The starting design is a 91-residue minibinder that lays one strand and one helix against a galectin from the guppy, Poecilia reticulata. All structures and outcomes here are computed predictions, not laboratory measurements.

Target sequence: SSGILDSEQSETSCLVSDRRVRMQTGKTHLMIFSVNLRDASGHDIILHLNPRLAKRVFVRNSFLSECWGAEELDLEAFPFAAGEYFEMIVRSDARHFRVAVNGSHQFDYKHRVQDLSAVGQLEFQKLNIYQ

Starting binder sequence: GSIKKIFKKILRDEDLSSSDLIELINYRSGGAPNAIVDVYKSDKGYILVAAYTEDGLESWLYDPNLDLLKAGKNEKEFEELMKEKKELDNQ

Predicted complex (target, then binder):
């Protein structure tokens, strides 16, 4: 069924601080969600984290200067299950974003943006499709 | 334009790209942060879209030509549109 899922959005003022997302996946026929780290202007998506539950694919990309870069799809195991709560942690070090789900590291994402002080708002968006 | 292409993909159970997802969510949520969009489709090609934002719930019912039939501005009107969609699906 559809509904408003609980989520926590981490407010950060620092590029290197951890950001956390807690939410429950939907029990929908299809669910797609994204967690986006945008620059301060809101025009760029520095990190686009896009799990797609039906196909069990975790898309990672950046939208910079009105253009999507190359998708990164490599993943050992898909960490989301329909209807379950999860915690996602996004950490930044000098060379990568590092992403963990439910305490388990998932992947590194090499920085494509040189000035990491530009990271602004954390955005969560969810699309549910019902029959 | 391109929103009808996205609706057609949904009706056909085709995969949506990241651009499709962002465009669909922005189309009715106005780009609001933390938006949730629910799409209800039918075998007859009706689509009901519900967008939940900080400003509340808005909804839109589209016919099988993907033209807008009716809009709702609150939960009560959404429930009425859902009832109408179910009736149209059963014709």
């Amino acid at each position: 069924s559809s509904g408003i899922l609980d989520s926590e959005q981490s407010e950060t003022s620092c590029l290197v601080s951890d950001r956390r997302v807690r939410m429950q996946t939907g029990k929908t026929h299809l669910m797609i969600f994204s967690v986006n780290l945008r620059d301060a202007s809101g025009h760029d998506i520095i990190l686009h984290l896009n799990p797609r539950l039906a196909k069990r694919v975790f898309v990672r990309n950046s939208f910079l200067s009105e253009c999507w870069g190359a998708e990164e799809l490599d993943l050992e195991a898909f960490p989301f299950a329909a209807g379950e709560y999860f915690e996602m942690i996004v950490r930044s070090d000098a060379r990568h974003f590092r992403v963990a789900v439910n305490g388990s590291h998932q992947f590194d994402y090499k920085h494509r943006v040189q000035d990491l002080s530009a990271v602004g708002q954390l955005e969560f968006q969810k699309l549910n499709i019902y029959q | 334009g391109s929103i009808k292409k996205i609706f057609k993909k949904i009706l056909r159970d085709e995969d949506l790209s990241s651009s499709d997802l962002i465009e669909l969510i922005n189309y009715r949520s106005g780009g609001a942060p933390n938006a949730i969009v629910d799409v209800y489709k039918s075998d007859k090609g009706y689509i009901l879209v519900a967008a939940y934002t900080e400003d509340g719930l808005e909804s839109w019912l589209y016919d099988p030509n993907l033209d807008l039939l009716k809009a709702g501005k609150n939960e009560k009107e959404f429930e009425e549109l859902m009832k109408e969609k179910k009736e149209l699906d059963n014709q």

The binder's first strand pairs with the target as in a β-sheet, with backbone hydrogen bonds running from binder Asn34 through Lys41 to target Phe124, Lys126, Asn128 and Tyr130. Alongside it, the binder's second helix puts Leu21 and Leu24 on target Leu127, and Ile22 on target Trp68. Near the start of that helix, Ser18 hydrogen-bonds to target His48 and Arg52. Every swap below is made in the binder and judged against the template, meaning the best design so far.

With I36T, the predicted association with the target improves. Position 36 lies in the pairing strand, and both isoleucine and threonine rest against target Lys126, while the neighboring binder Ala35 gains a backbone hydrogen bond to target Phe124. Threonine keeps the branched shape that favors strands but is smaller and more polar, which may suit a spot beside a lysine. This mutant becomes the template.

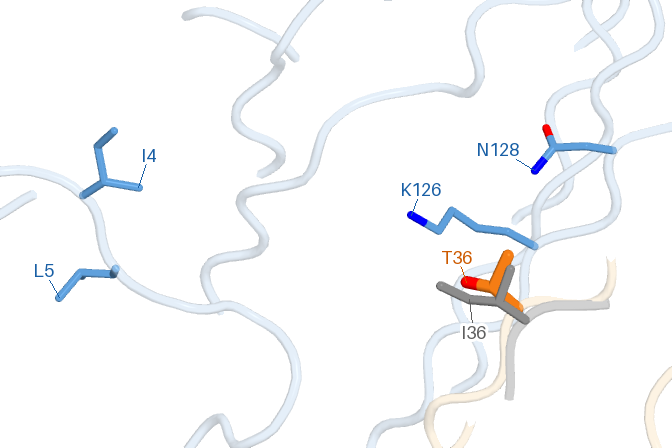
I36T near target Lys126 and Asn128, with the old side chain gray, the new one orange and target residues blue. Each close-up shows one of several predicted models, with close polar atoms joined by dashes; only those that persist from model to model count as bonds in the text.

The K85A mutant is predicted to bind worse and is dropped. Neither residue at this site in the third helix holds a contact with the target. Elsewhere, the template's hydrogen bond from the backbone of binder Ala32 to target Gln125 disappears, but the contacts offer no clear link to the swap.

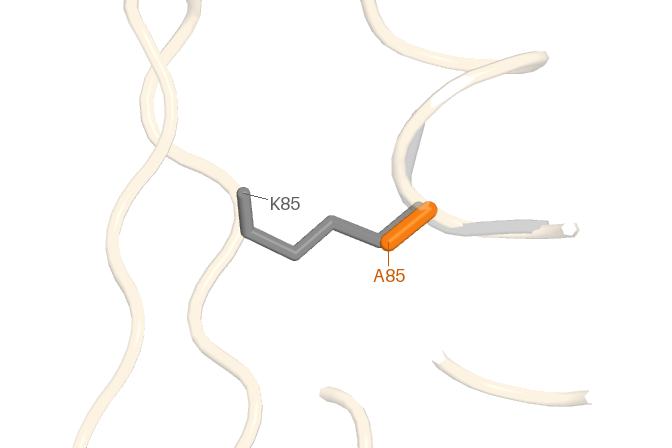
K85A, with no target residue close enough to draw.

Predicted affinity after L16Y is reduced. In the template, this loop residue just before the second helix bonds to target Arg52 through its backbone. Tyrosine keeps that bond and adds packing on target Ile32 and Ile129, while target Gln125 trades binder Ala32 for Asn26. The large ring may fit awkwardly here despite its added contacts, and Leu16 stays.

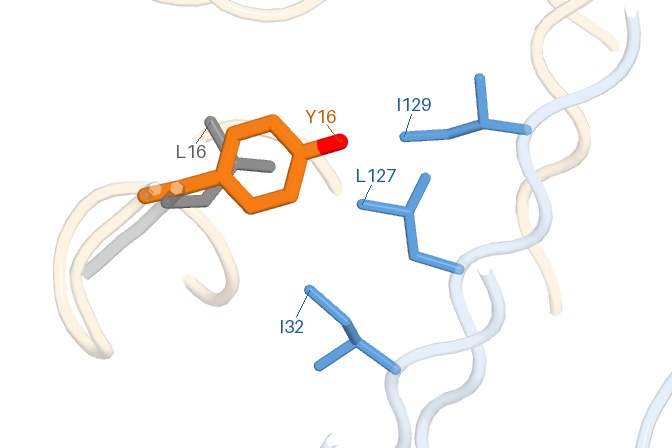
L16Y near target Ile32, Leu127 and Ile129.

If S18M is engineered into the template, the target is expected to find it a far looser partner. Serine hydrogen-bonds to target His48 and Arg52 while nestling against His48 and Trp68. Methionine keeps the packing and reaches target Asn61 and Glu71, but loses the hydrogen bonds. A greasy chain in this polar pocket probably leaves its polar groups poorly satisfied, so Ser18 is retained.

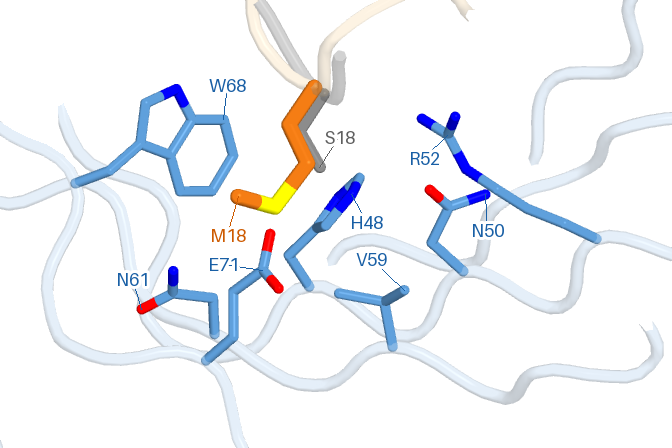
S18M among target His48, Asn50, Arg52, Asn61, Trp68 and Glu71.

T36S leaves predicted binding about unchanged. Serine rests on target Lys126 as threonine does, although the bond from binder Ala32 to target Gln125 is lost. Threonine's methyl group thus seems dispensable, and the earlier gain may reflect small size or polarity. The template keeps Thr36.

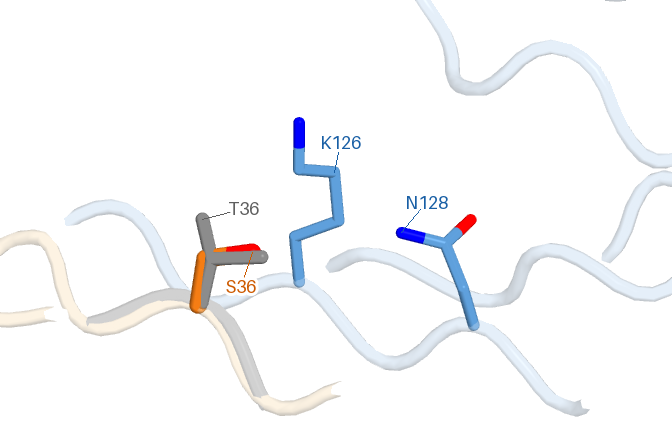
T36S beside target Lys126 and Asn128.

The prediction for L16A is impaired binding. The backbone bond to target Arg52 survives, as it can without help from a side chain, and the Ala32 bond to target Gln125 again goes. With both tyrosine and alanine faring worse, a medium-sized hydrophobic residue may fit this loop best. Leucine remains.

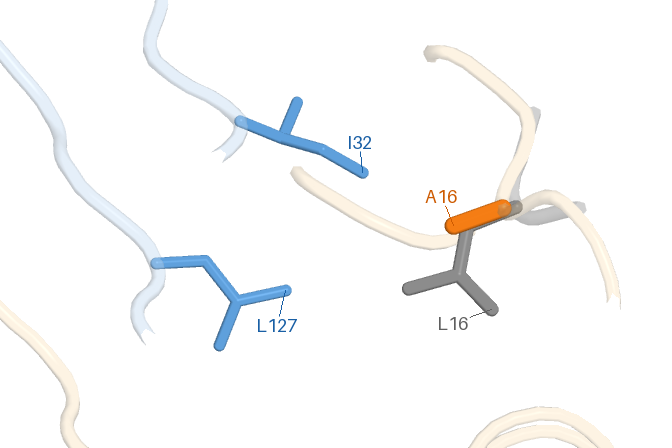
L16A near target Ile32 and Leu127.

With R28F, the modelled association improves. Neither arginine nor phenylalanine at this position in the second helix steadily touches the target, so any benefit is presumably indirect. Binder Asn26 gains a hydrogen bond to target Gln125 as Ala32 loses one, but the same exchange accompanies L16Y and is not a sufficient explanation. Phe28 joins Thr36 in the template.

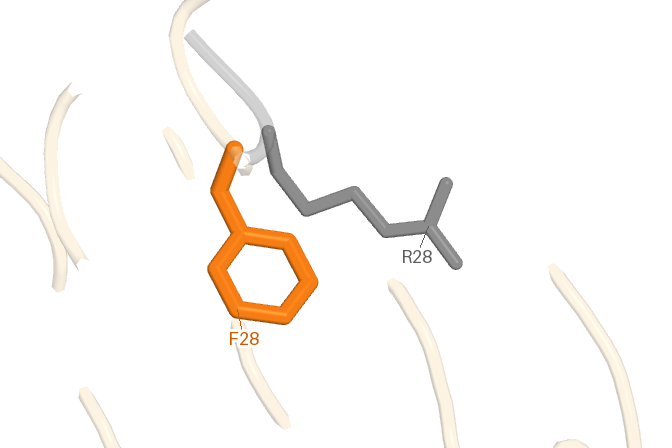
R28F, with no target residue within drawing range.

The E23F mutant shows no real gain or loss in predicted binding. This swap also replaces a charged residue of the second helix with an aromatic one, and neither has a lasting target contact. Adding phenylalanine to this helix is evidently no general recipe, and the template stands.

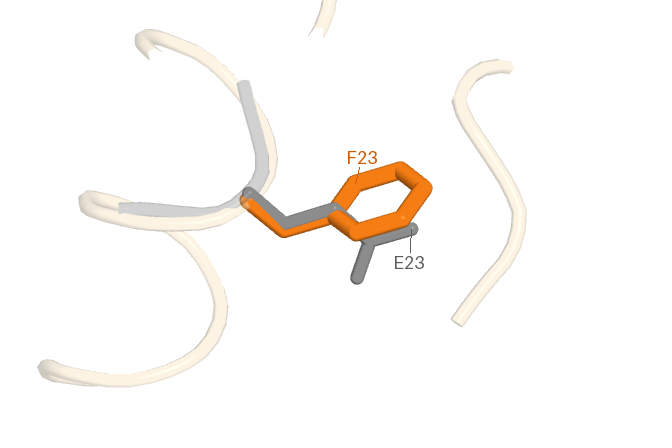
E23F, with no target residue near enough to show.

Predicted affinity after L21I, V39I and D67N together is essentially unchanged. In the helix, Ile21 covers target Ile32 and Leu127 just as leucine does. In the strand, Ile39 keeps the backbone bonds to target Asn128 and Tyr130 and adds packing on Ile129, while loop position 67 stays out of contact. Binder Ala35 loses its bond to target Phe124. These conservative swaps seem tolerated as a set, but none is carried forward.

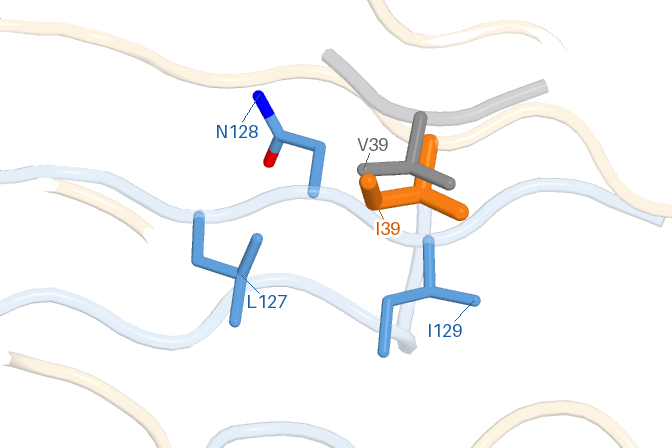
V39I beside target Leu127, Asn128 and Ile129.

If L69I is introduced, the target is expected to find the binder much the same partner. The site is in the fourth strand, where neither isomer engages the target, so a neutral result is unsurprising. The template is unaltered.

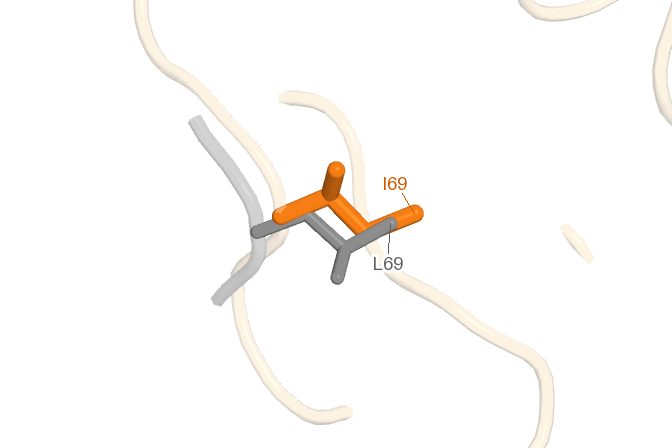
L69I, with no target residue in drawing range.

G1M weakens predicted binding. The binder's first residue makes no steady target contact as either glycine or methionine, so the contacts do not account for the loss. Gly1 stays.

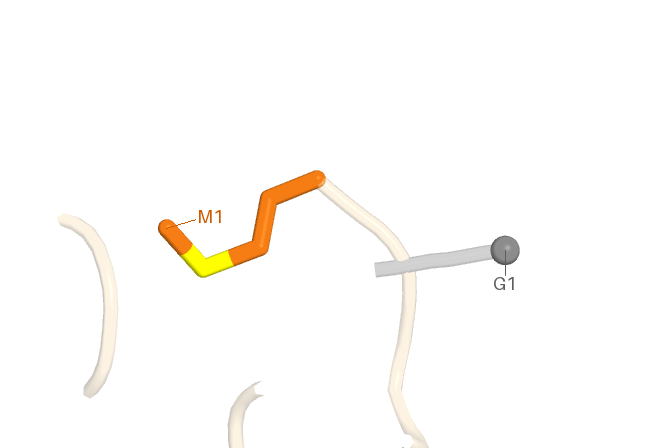
G1M, with the old binder laid onto the new pose and no target residue close enough to draw.

The prediction for R12K, I22V and L69I combined is improved binding. Positions 12, in the first helix, and 69 have no steady target contact before or after. In the second helix, Ile22 rests on target Trp68, whereas the shorter Val22 meets both Trp68 and Ile45. Binder Leu16, Leu21 and Pro33 gain packing on target Ile32, Phe33 and Glu123, respectively, while hydrogen bonds from Leu16 to target Arg52 and from Ser19 to target Trp68 are lost.

Valine may let the helix settle more snugly on the hydrophobic surface. However, although L69I is neutral alone, nothing separates I22V from R12K or from a joint effect. All three swaps enter the template.

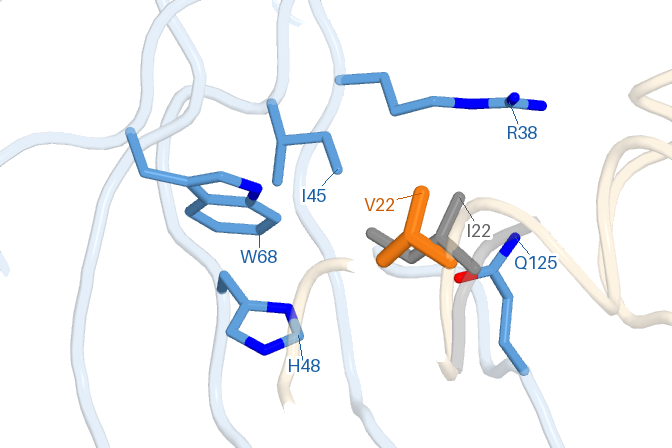
I22V near target Arg38, Ile45, His48, Trp68 and Gln125.

With S42T, the predicted association seems to hold. Both residues, at the end of the pairing strand, only graze target Gln131, leaving the added methyl little to do. Binder Lys41 loses its packing on target Ile129 without evident cost, and the template keeps Ser42.

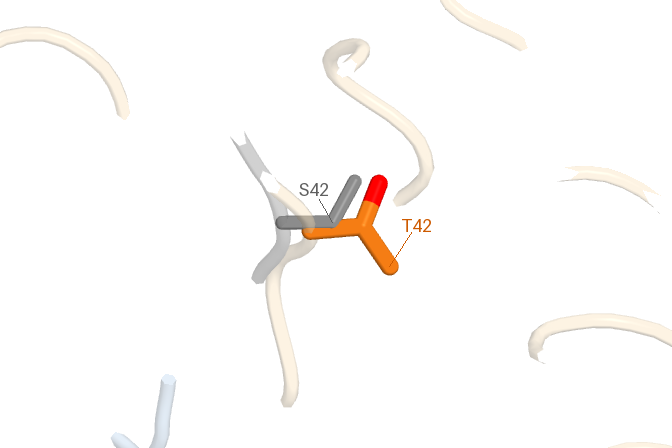
S42T, with no target residue close enough to show.

The mutant carrying S18A, S19D and D38E is predicted to bind far worse and is dropped. In the current template, Ser18 hydrogen-bonds to target Asn50 as well as His48 and Arg52, but alanine retains only packing on Trp68. Asp19 makes a hydrogen bond to that tryptophan, where serine simply rests against it. In the strand, the longer Glu38 stays on target Tyr130 but loses aspartate's bond to Asn128. Some helix packing on target Phe33 and Ile45 also goes. The missing Ser18 hydroxyl is a likely cause, though these swaps are not tested separately.

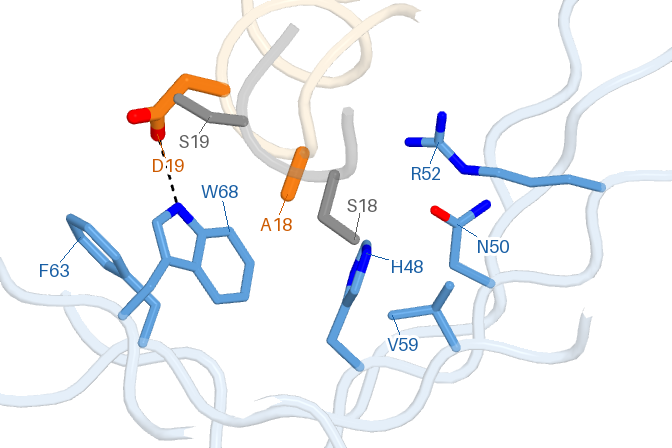
S18A and S19D near target His48, Asn50, Arg52 and Trp68.

Predicted affinity after S19K, N26V and D43A is reduced. Lys19 only brushes target Trp68, on which serine packs. Further along the helix, Val26 cannot make asparagine's hydrogen bond to target Gln125, and in the loop after the pairing strand, Ala43 gives up aspartate's bond to target Gln131. Each swap removes something plausibly useful, so the blame cannot be assigned, and none is kept.

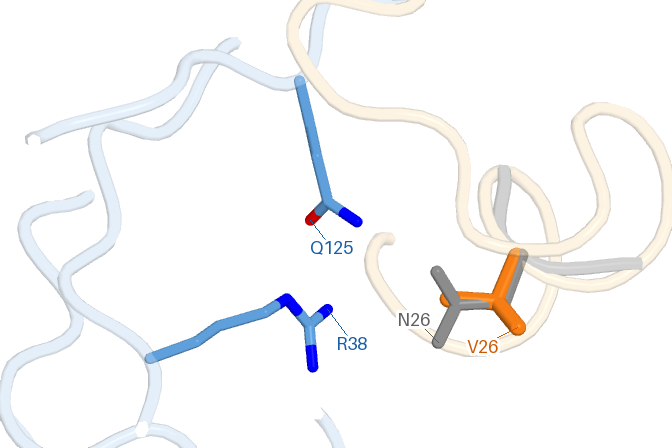
N26V near target Arg38 and Gln125.

If S18E is engineered in, the target is expected to find the binder a much looser partner. Glutamate gives up serine's bonds to target His48, Asn50 and Arg52, extends toward Val59 and bonds to Asn61 instead. This brings its negative charge close to target Glu71, and binder Leu16 and Leu21 lose packing on target Ile32 and Phe33. Repulsion may contribute, but uncharged methionine also fares very poorly, which points to excess length and the lost hydroxyl as shared problems. Ser18 stays.

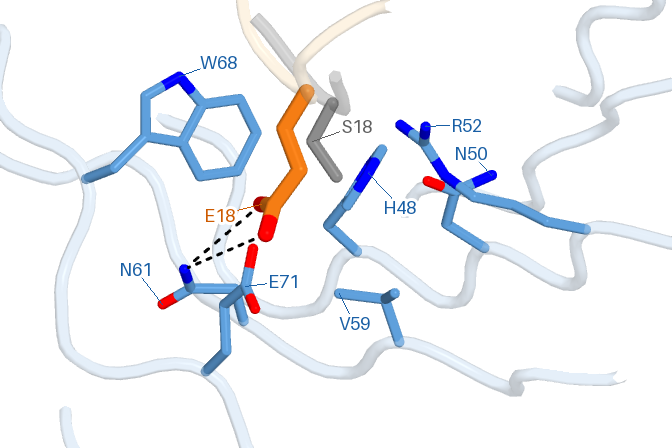
S18E among target His48, Asn50, Arg52, Val59, Asn61, Trp68 and Glu71.

Together, L24M, G31D and T36F weaken predicted binding. Met24 preserves the helix's contact with target Leu127, but loop residue Asp31 loses the backbone bond that glycine makes to target Arg38. Phe36 spreads beyond target Lys126 onto Ser1, Ser2, Gly3, Met23 and Phe124, while the helix loses packing on target Ile45 and Lys126. Either the bulky ring or the loss of a flexible glycine could disturb the fit, and this mutant cannot distinguish them. The template stands.

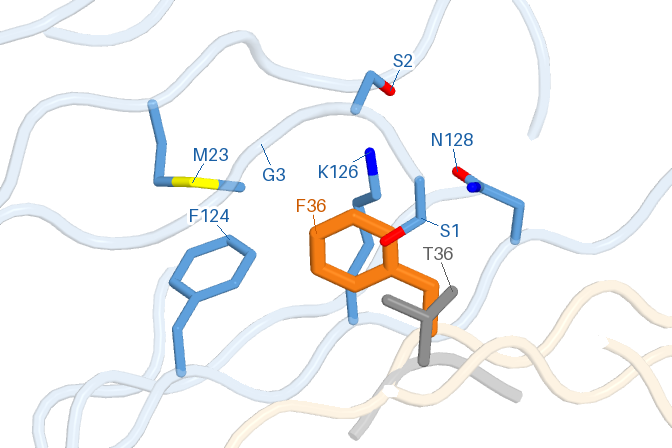
T36F near target Ser1, Ser2, Gly3, Met23, Phe124 and Lys126.

The prediction for S18V, V37E and S42E is severely impaired binding. Val18 still packs on target His48 and Trp68 but has no hydroxyl for the pocket's hydrogen bonds. Glu37 keeps the strand pairing yet loses valine's packing on target Leu127, a hydrophobic neighbor ill suited to a charge. Glu42 loses serine's faint touch on target Gln131, and binder Val22 comes away from target Ile45 and Trp68. The result fits the other Ser18 replacements, though V37E may share the blame. None of these swaps is adopted.

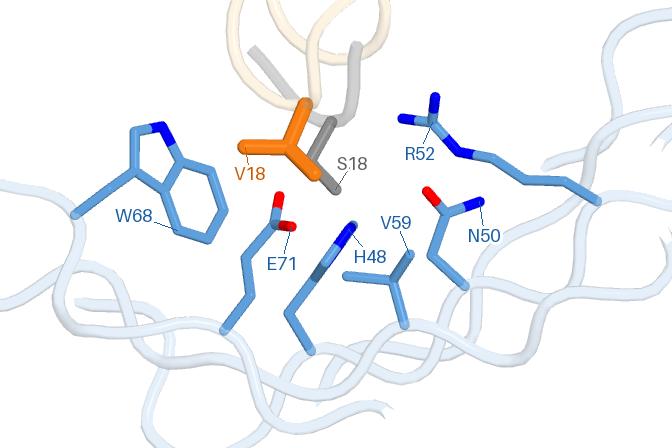
S18V among target His48, Asn50, Arg52 and Trp68.

The best design overall therefore carries R12K, I22V, R28F, I36T and L69I. It is predicted to bind far better than the starting design, and its interface is modelled with confidence.

Final binder sequence: GSIKKIFKKILKDEDLSSSDLVELINYFSGGAPNATVDVYKSDKGYILVAAYTEDGLESWLYDPNLDLIKAGKNEKEFEELMKEKKELDNQ

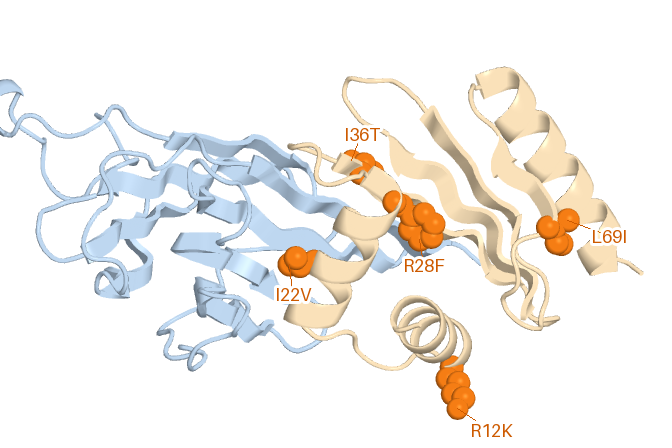
The final complex, with the target pale blue, the binder pale orange and side chains that differ from the start as orange spheres.

Against this target, the predictions most clearly favor serine at binder position 18, where a small hydroxyl-bearing side chain can bond to target His48, Asn50 and Arg52 beside Trp68. Every mutant that replaces it fares far worse, although only methionine and glutamate are tested alone.

The favored designs also keep a strand paired with target Phe124 through Tyr130, with a small polar residue, threonine or serine, at binder position 36 and hydrophobic Val37 on target Leu127. Beside it they place medium-sized aliphatic side chains: Leu16 on target Ile32, Leu21 on Ile32, Phe33 and Leu127, Val22 on Ile45 and Trp68, and Leu24 on Leu127. Binder Asn26, Gly31, Asp38 and Asp43 supply hydrogen bonds that seem worth preserving, though the evidence comes only from combined swaps. Phe28 is favored for reasons the contacts leave open.

The predictions argue against replacing Ser18, against making position 16 much larger or smaller and, more tentatively, against bulk at 36 or charge at 37. Extra contacts do not guarantee better predicted binding, and positions without target contacts, such as 1 and 85, are not automatically safe to change.